Edits to a minibinder against a Burkholderiales DUF962 domain-containing protein

Target sequence: MSQPSPALIQYAREHRDPRNIALHCWGVPMVWMGLAWILVERMNPMPWALLLTGSLLQALGHVYEGRRPTQGLAGWLMAPLFVGLQGLNGLGWGHGRWAALELQAGPRRMRDLAL

Starting binder sequence: SFYIRLVFSIIETIQEIIANIKEFFQMKGNGDSEKAVEDQRAKVRNLFYELIAKAFVLQFMMTKRIFAQALGLDGEHHHQ

Computed backbone of the complex, before any changes:
Amino acid sequence: MSQPSPALIQYAREHRDPRNIALHCWGVPMVWMGLAWILVERMNPMPWALLLTGSLLQALGHVYEGRRPTQGLAGWLMAPLFVGLQGLNGLGWGHGRWAALELQAGPRRMRDLAL
Amino acid sequence: SFYIRLVFSIIETIQEIIANIKEFFQMKGNGDSEKAVEDQRAKVRNLFYELIAKAFVLQFMMTKRIFAQALGLDGEHHHQ
């Protein structure tokens, strides 16, 4: 089957606001870089700043989305896959796989914010 | 093209980071000198800075497309 996994589809369904998607495209790599860096250098403040800033960007994205962030290990693993597919499609590569995921995830939407 | 070369450079840097993190833990497990471990830690640190710089350039180039949808925050319908 060339269909996206159910876990990736569910992650995509929880990230439909373009603002949330864009904030995850920045925040997810920052968090994963910070986690990997901490394995080597816990006392350096830089990887912690990446973790905090990347987490805050993702949290802000979910304020726009109006949905709770994906919970559990599946969310941690699906985040880089989802973001990677967005980036590759933006570069003009992998459109078919991106399109298949977007079809299963449903239409993107921008939620109105009351300020 | 420049974009493709940047993507391959990022992949290469990620591969170097993975390899050097593995080496770092091997050195700690083997009981290598503290100086050698510290030199390896610095090597990994510098690779992360290199990755950040390359990733920033790529993300800046790609964010325009993603934020074009967000810039239409006036509530009008959107074509994807």
């Amino acid at each position: 089957m060339s269909q996206p996994s159910p876990a990736l589809i569910q992650y995509a369904r929880e990230h439909r606001d373009p603002r949330n998607i864009a904030l995850h495209c920045w925040g997810v790599p920052m968090v994963w870089m910070g986690l990997a860096w901490i394995l080597v250098e816990r006392m350096n403040p830089m990887p912690w700043a990446l973790l905090l800033t990347g987490s805050l960007l993702q949290a802000l994205g979910h304020v726009y989305e109006g949905r709770r962030p994906t919970q559990g290990l599946a969310g941690w693993l699906m985040a880089p896959l989802f973001v990677g597919l967005q980036g590759l499609n933006g570069l003009g590569w992998g459109h078919g796989r991106w399109a298949a995921l977007e079809l299963q995830a449903g239409p993107r939407r921008m939620r109105d914010l009351a300020l | 093209s420049f974009y493709i070369r940047l993507v391959f450079s990022i992949i290469e840097t990620i591969q170097e980071i993975i390899a050097n993190i593995k080496e770092f833990f091997q050195m700690k497990g083997n009981g290598d000198s503290e100086k050698a471990v510290e030199d390896q830690r610095a090597k990994v640190r510098n690779l992360f800075y290199e990755l950040i710089a390359k990733a920033f350039v790529l993300q800046f180039m790609m964010t325009k497309r993603i934020f074009a949808q967000a810039l239409g925050l006036d509530g009008e319908h959107h074509h994807q």

All structures and binding outcomes here are computed predictions, not measurements.

1. Problem: The starting binder, the first parent, receives tryptophan in place of Phe24, isoleucine in place of Phe48 and valine in place of Gln69. Phe24 contacts target Val40, Phe48 lies against target Met33, Ala36 and Trp37, and Gln69 grazes target Arg108. How does the mutant fare?

Solution: The calculation strongly disfavors it and cannot place it reliably. Lost aromatic packing at position 48 is plausible, but no edit is isolated.

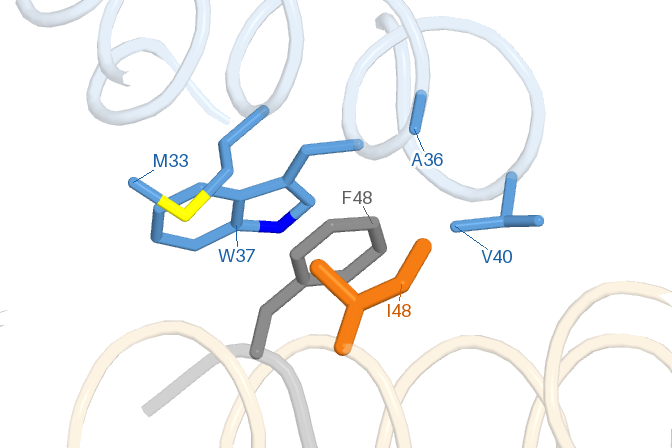
Isoleucine (orange) in place of Phe48 (gray), with target Met33, Ala36, Trp37 and Val40 in blue. The close-ups each come from a single predicted structure, whose polar contacts are dashed; some don't hold up in repeat predictions, and the text doesn't count them.

2. Problem: What follows from methionine in place of Val7, valine in place of Phe48 and tyrosine in place of Leu73? Binder Val7 touches target Leu91, Phe48 covers target Met33, Ala36 and Trp37, and Leu73 has no regular partner.

Solution: The modelled interaction gets much weaker, with no dependable arrangement. Valine may be too small to replace the ring, though the other edits could contribute.

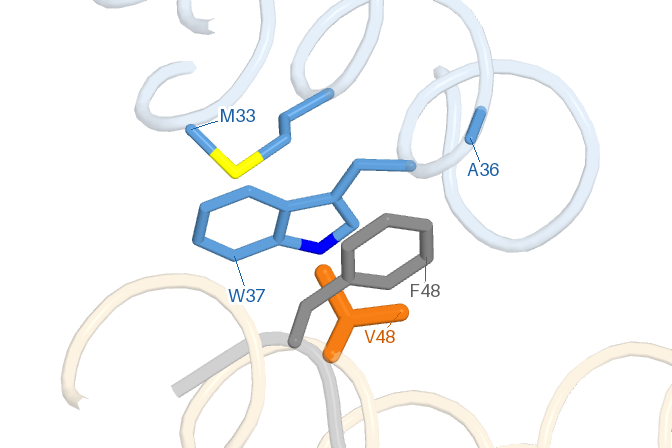
Valine in place of Phe48, with target Met33, Ala36 and Trp37.

3. Problem: Binder Val7 touches target Leu91, Gln59 meets target Trp26 and hydrogen-bonds to the target's Cys25 backbone, and Ala70 skims target Pro18 and Met110. What about tyrosine in place of Val7, lysine in place of Gln59 and tryptophan in place of Ala70?

Solution: Predicted affinity is about unchanged, and the parent stays. The binder shifts: Tyr7 reaches target Leu88 and Leu91, Lys59 keeps Trp26 without the backbone bond, and Trp70 finds no partner. Elsewhere, a hydrogen bond to target Asn44 appears and one to Trp26 disappears, so gains may offset losses.

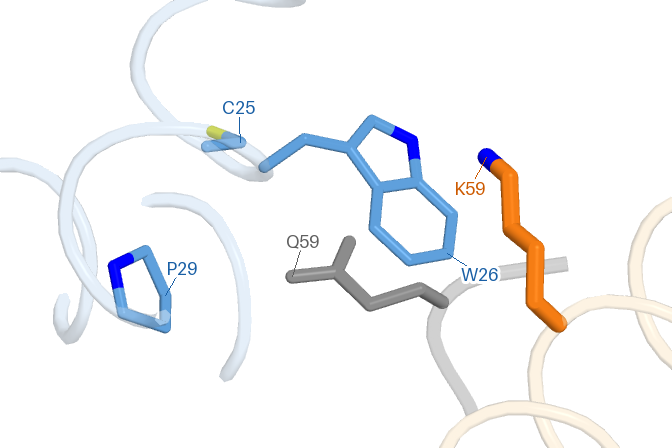
Lysine in place of Gln59, with target Cys25, Trp26 and Pro29.

4. Problem: This mutant has phenylalanine in place of Ile52, isoleucine in place of Thr63 and threonine in place of Gln80. Ile52 contacts target Met33 and Trp37, Thr63 hydrogen-bonds to target Trp26, and Gln80 is unengaged. What is expected?

Solution: The edits are expected to reduce affinity. None of the new residues holds a target contact, and binder Gln59 loses its backbone bond. Isoleucine cannot supply threonine's hydroxyl, and the ring may fit poorly.

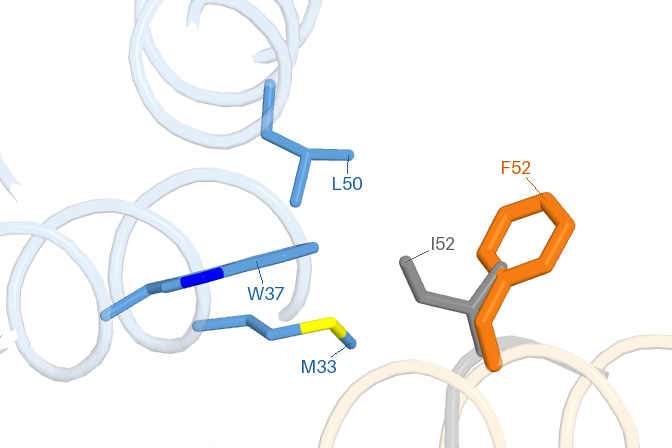
Phenylalanine in place of Ile52, with target Met33, Trp37 and Leu50.

5. Problem: Phe48, on the binder's second helix, rests against target Met33, Ala36 and Trp37. What does alanine in place of Phe48 do alone?

Solution: It is heavily disfavored by the calculation, and no credible complex emerges. The ring probably anchors the binder on this hydrophobic patch, and its loss could suffice to explain mutants 1 and 2.

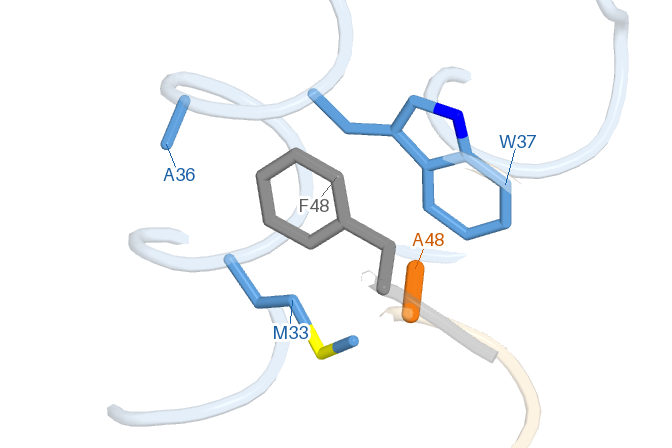
Alanine in place of Phe48, with target Met33, Ala36 and Trp37.

6. Problem: Binder Phe24 touches target Val40, Arg45 forms a salt bridge with target Glu41, and Gln59 engages target Cys25 and Trp26. What happens with methionine in place of Phe24, lysine in place of Arg45 and leucine in place of Gln59?

Solution: Predicted affinity falls sharply, and the binder's placement is uncertain. Lysine preserves the charge, but a ring and a hydrogen-bonding amide are gone. Any of the edits could be responsible.

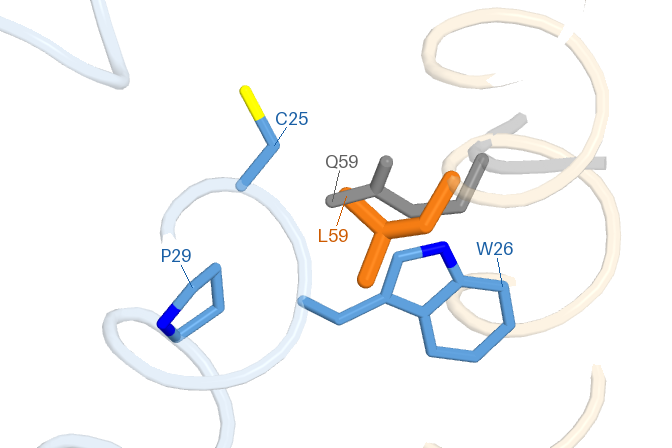
Leucine in place of Gln59, with target Cys25, Trp26 and Pro29.

7. Problem: Gln80 ends the binder's tail and has no lasting target contact. Does methionine in place of Gln80 matter?

Solution: The calculation has no real preference, so the parent stays. Methionine also finds no partner, which probably explains the tie.

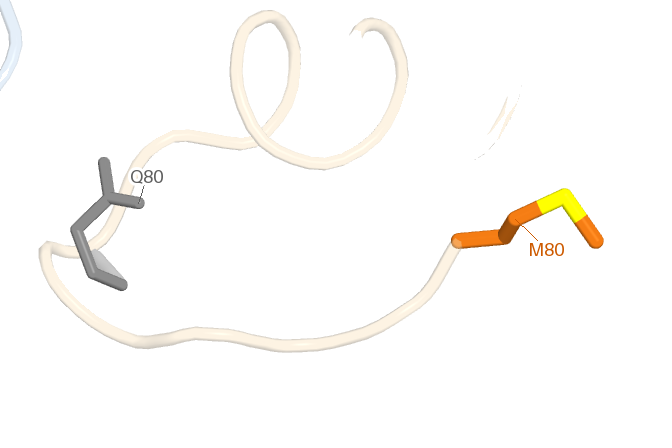
Methionine in place of Gln80, parent overlaid on the mutant's pose, with no target residue nearby.

8. Problem: The binder receives methionine in place of Ile21, alanine in place of Leu58 and serine in place of Gln59. Ile21 touches target Val40, Leu58 brushes target Leu91, and Gln59 engages target Cys25 and Trp26. How does this compare?

Solution: The modelled interaction gets stronger, and this mutant becomes the parent. The binder shifts, with Met21 spanning target Ala36 and Val40, Ser59 touching target Trp26 and Ala58 disengaged. Binder Tyr49 gains a hydrogen bond to target Asn44, while Ile52, Phe56 and Arg65 lose contacts. Methionine's flexible reach may help, but the credit cannot be divided.

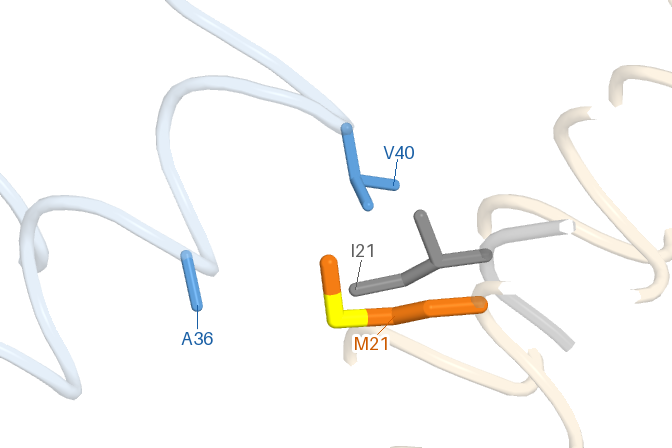
Methionine in place of binder Ile21, with target Ala36 and Val40.

9. Problem: Binder Phe24 touches target Val40, Arg41 bonds to that residue's backbone and contacts target Glu41, and Tyr49 meets target Trp37, Asn44 and Met46. What about tyrosine in place of Phe24, phenylalanine in place of Arg41 and valine in place of Tyr49?

Solution: These edits are expected to reduce affinity greatly, and no trustworthy pose results. Phenylalanine cannot donate arginine's hydrogen bond, one possible cause among several.

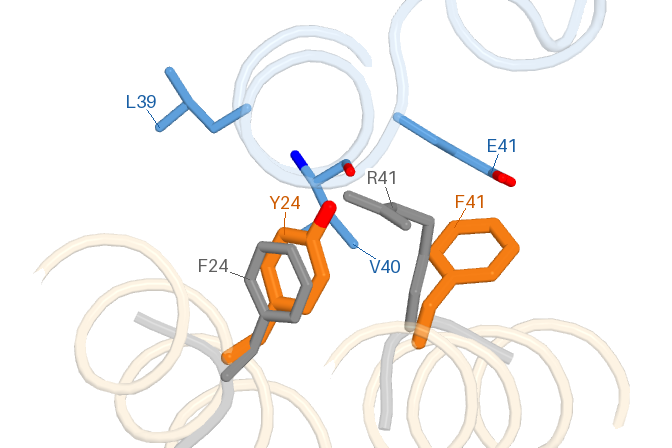
Phenylalanine in place of Arg41 and tyrosine in place of Phe24, overlaid on the parent's pose, with target Leu39, Val40 and Glu41.

10. Problem: This mutant carries threonine in place of Met21, tryptophan in place of Arg41 and leucine in place of Ser59. Met21 covers target Ala36 and Val40, Arg41 holds target Val40 and Glu41, and Ser59 touches target Trp26. What results?

Solution: The modelled interaction gets far weaker, without a settled placement. As in mutant 9, losing Arg41 is a suspect, though shorter threonine may also sacrifice hydrophobic contact.

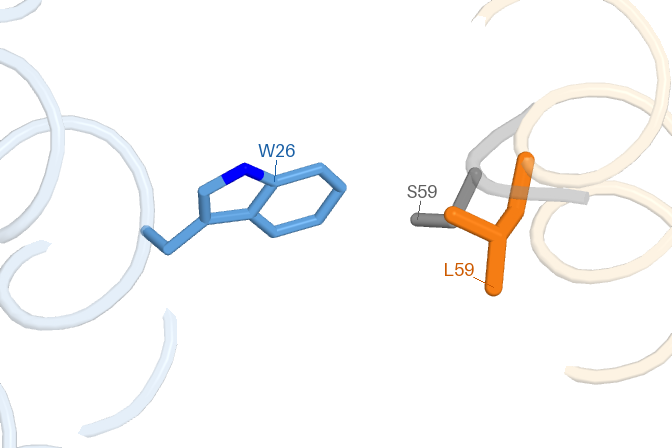
Leucine in place of Ser59, overlaid on the parent's pose, with target Trp26.

11. Problem: Val7, on the binder's first helix, contacts target Leu91. What does leucine in place of Val7 do?

Solution: Expected affinity stays level, and the parent is kept. Leucine only grazes Leu91, so its extra bulk apparently adds no useful packing.

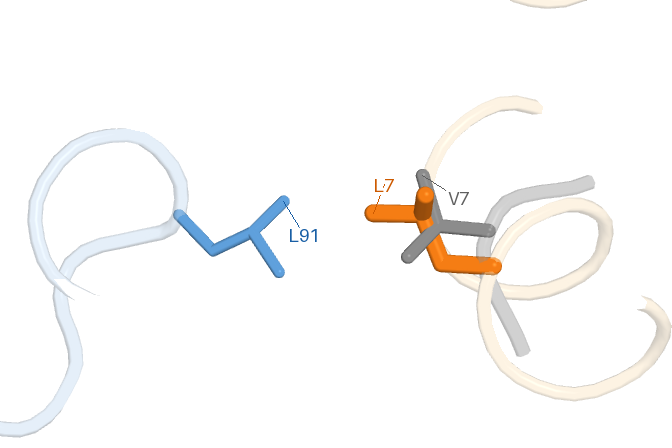
Leucine in place of Val7, with target Leu91.

12. Problem: Binder Gln26, on the first helix, has no consistent target partner. How does glutamate in place of Gln26 fare?

Solution: It is neither favored nor disfavored by the calculation and is not kept. Glutamate is equally unengaged, so its charge probably goes unused.

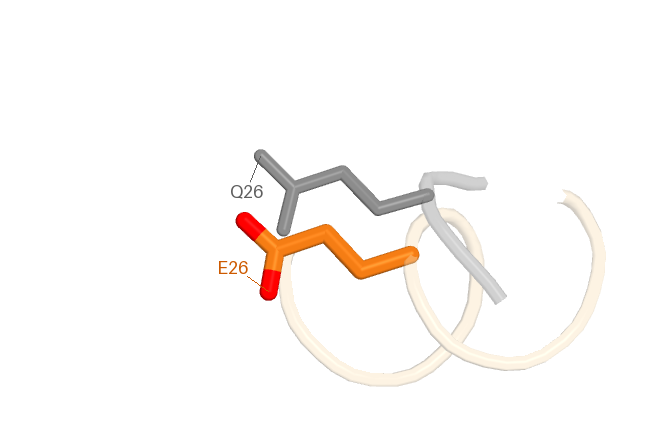
Glutamate in place of Gln26, with no target residue nearby.

13. Problem: Binder Phe24 touches target Val40, Phe25 covers target Leu39 and Val40, and Ser59 meets target Trp26. What comes of isoleucine in place of Phe24, leucine in place of Phe25 and phenylalanine in place of Ser59?

Solution: A large loss of affinity is predicted. The binder shifts, Ile24 merely brushes Val40, and Leu25 disengages, while Phe59 lies against target Trp26 and Pro29. Removing the first helix's rings may loosen its hold, or bulk at 59 may displace the binder.

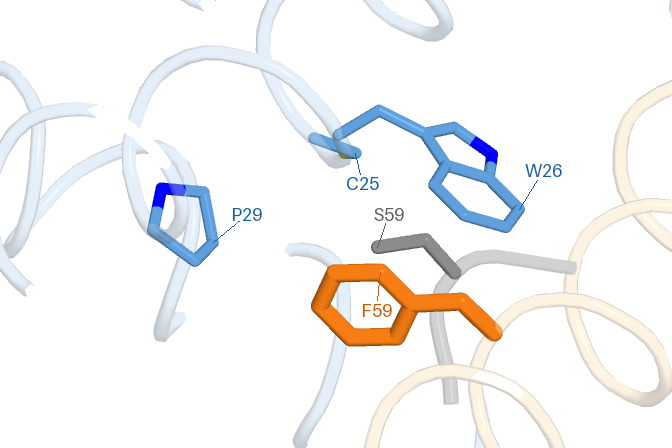
Phenylalanine in place of Ser59, parent overlaid on the mutant's pose, with target Cys25, Trp26 and Pro29.

14. Problem: Arg45, on the binder's second helix, forms a salt bridge with target Glu41. What does leucine in place of Arg45 do?

Solution: The calculation strongly disfavors it and yields no reliable complex. Leucine cannot pair with glutamate and apparently offers nothing in exchange.

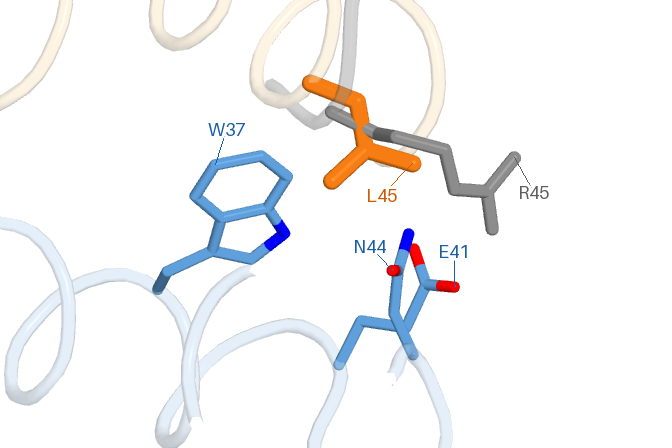
Leucine in place of Arg45, with target Trp37, Glu41 and Asn44.

15. Problem: And what about tyrosine in place of Arg45, the same partner of target Glu41?

Solution: The modelled interaction is about as strong as the parent's, and arginine stays. Tyr45 leans on target Trp37, binder Tyr3 and Ile4 gain contacts, and Tyr49 loses its hydrogen bond. The salt bridge thus seems replaceable when other contacts compensate.

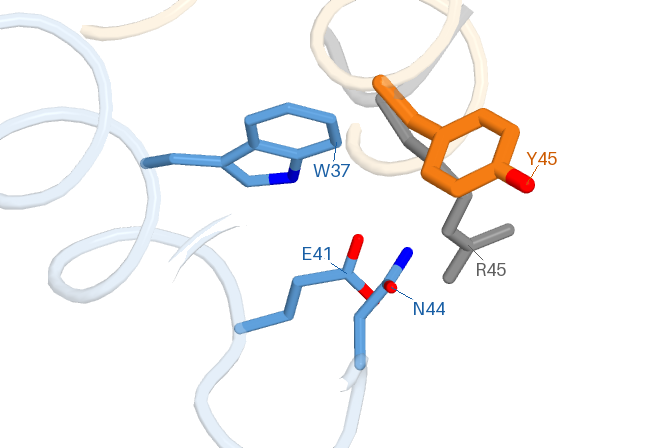
Tyrosine in place of Arg45, with target Trp37, Glu41 and Asn44.

16. Problem: Binder Tyr49, on the second helix, contacts target Trp37 and Met46 and hydrogen-bonds to target Asn44. What follows from lysine in place of Tyr49?

Solution: The edit is expected to enhance affinity, and this mutant becomes the parent. Lys49 only skims Trp37, but the binder shifts: Tyr3 bonds to the target's Gly87 backbone and touches Gly90, while Ile4 meets target Leu91. Removing the ring may let the first helix settle, although similar contacts brought no net gain in mutant 15.

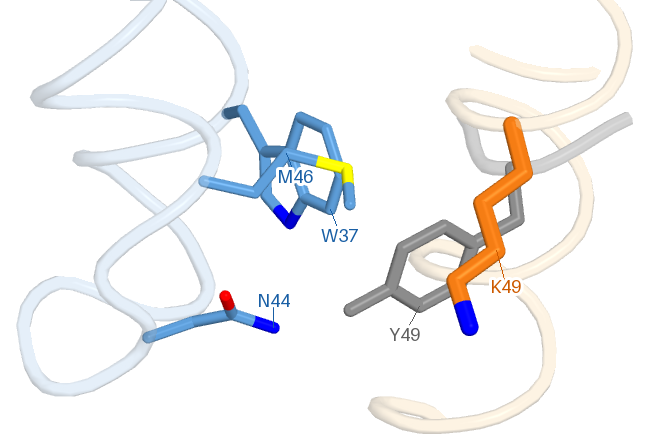
Lysine in place of Tyr49, with target Trp37, Asn44 and Met46.

17. Problem: Binder Gln26 still lacks a target partner in the new parent. What does glutamate in place of Gln26 do here?

Solution: Predicted affinity again hardly moves, and the parent stays. Glutamate makes no stable contact, suggesting this position remains outside the interface.

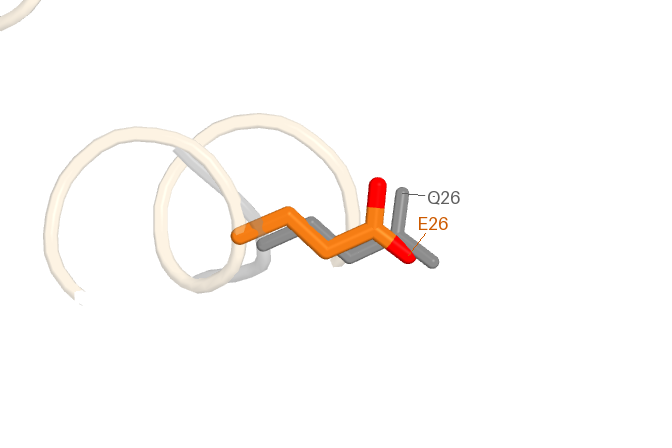
Glutamate in place of Gln26, with no target residue close enough to show.

18. Problem: Phe60, on the binder's second helix, rests against target Trp26. How does alanine in place of Phe60 fare?

Solution: The calculation rates the two about equally, so the parent is retained. Alanine still touches Trp26, suggesting that this ring contributes little.

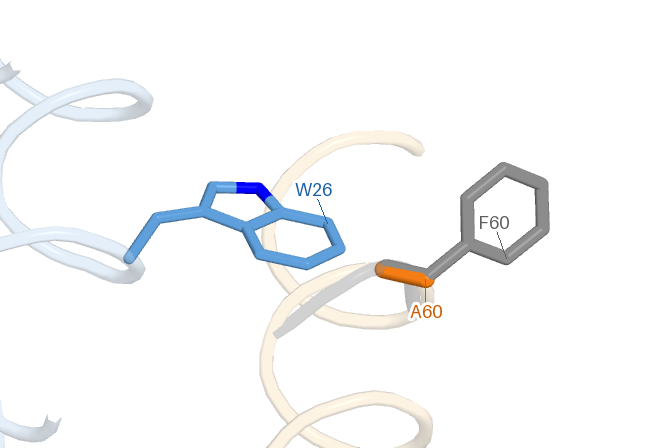
Alanine in place of Phe60, with target Trp26.

The best design overall is mutant 16, strongly favored by the calculation over the start. It carries methionine in place of Ile21, alanine in place of Leu58, serine in place of Gln59 and lysine in place of Tyr49.

Final binder sequence: SFYIRLVFSIIETIQEIIANMKEFFQMKGNGDSEKAVEDQRAKVRNLFKELIAKAFVASFMMTKRIFAQALGLDGEHHHQ

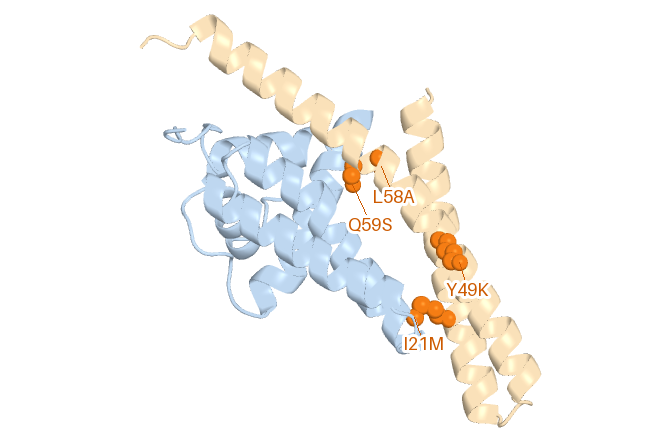
The final complex, with the target pale blue, the binder pale orange and side chains that differ from the start as orange spheres.

The predictions favor a binder that covers the target's hydrophobic helices and adds a few polar links. The clearest requirements are phenylalanine at binder position 48, against target Met33, Ala36 and Trp37, and at 45 either arginine for target Glu41 or tyrosine for Trp37. Lysine is preferred to tyrosine at 49. Combined edits suggest, less firmly, keeping binder Met21, Phe24, Phe25 and Arg41 around target Val40, Ile52 beside target Met33, and polar Ser59 and Thr63 near target Trp26. Binder Tyr3, Ile4 and Val7 extend the interface to target Leu91.

The predictions argue against small aliphatic residues at binder position 48, leucine at 45 and, tentatively, large hydrophobic residues at 59. The edits tried at 26, 60 and 80 offer no expected gain.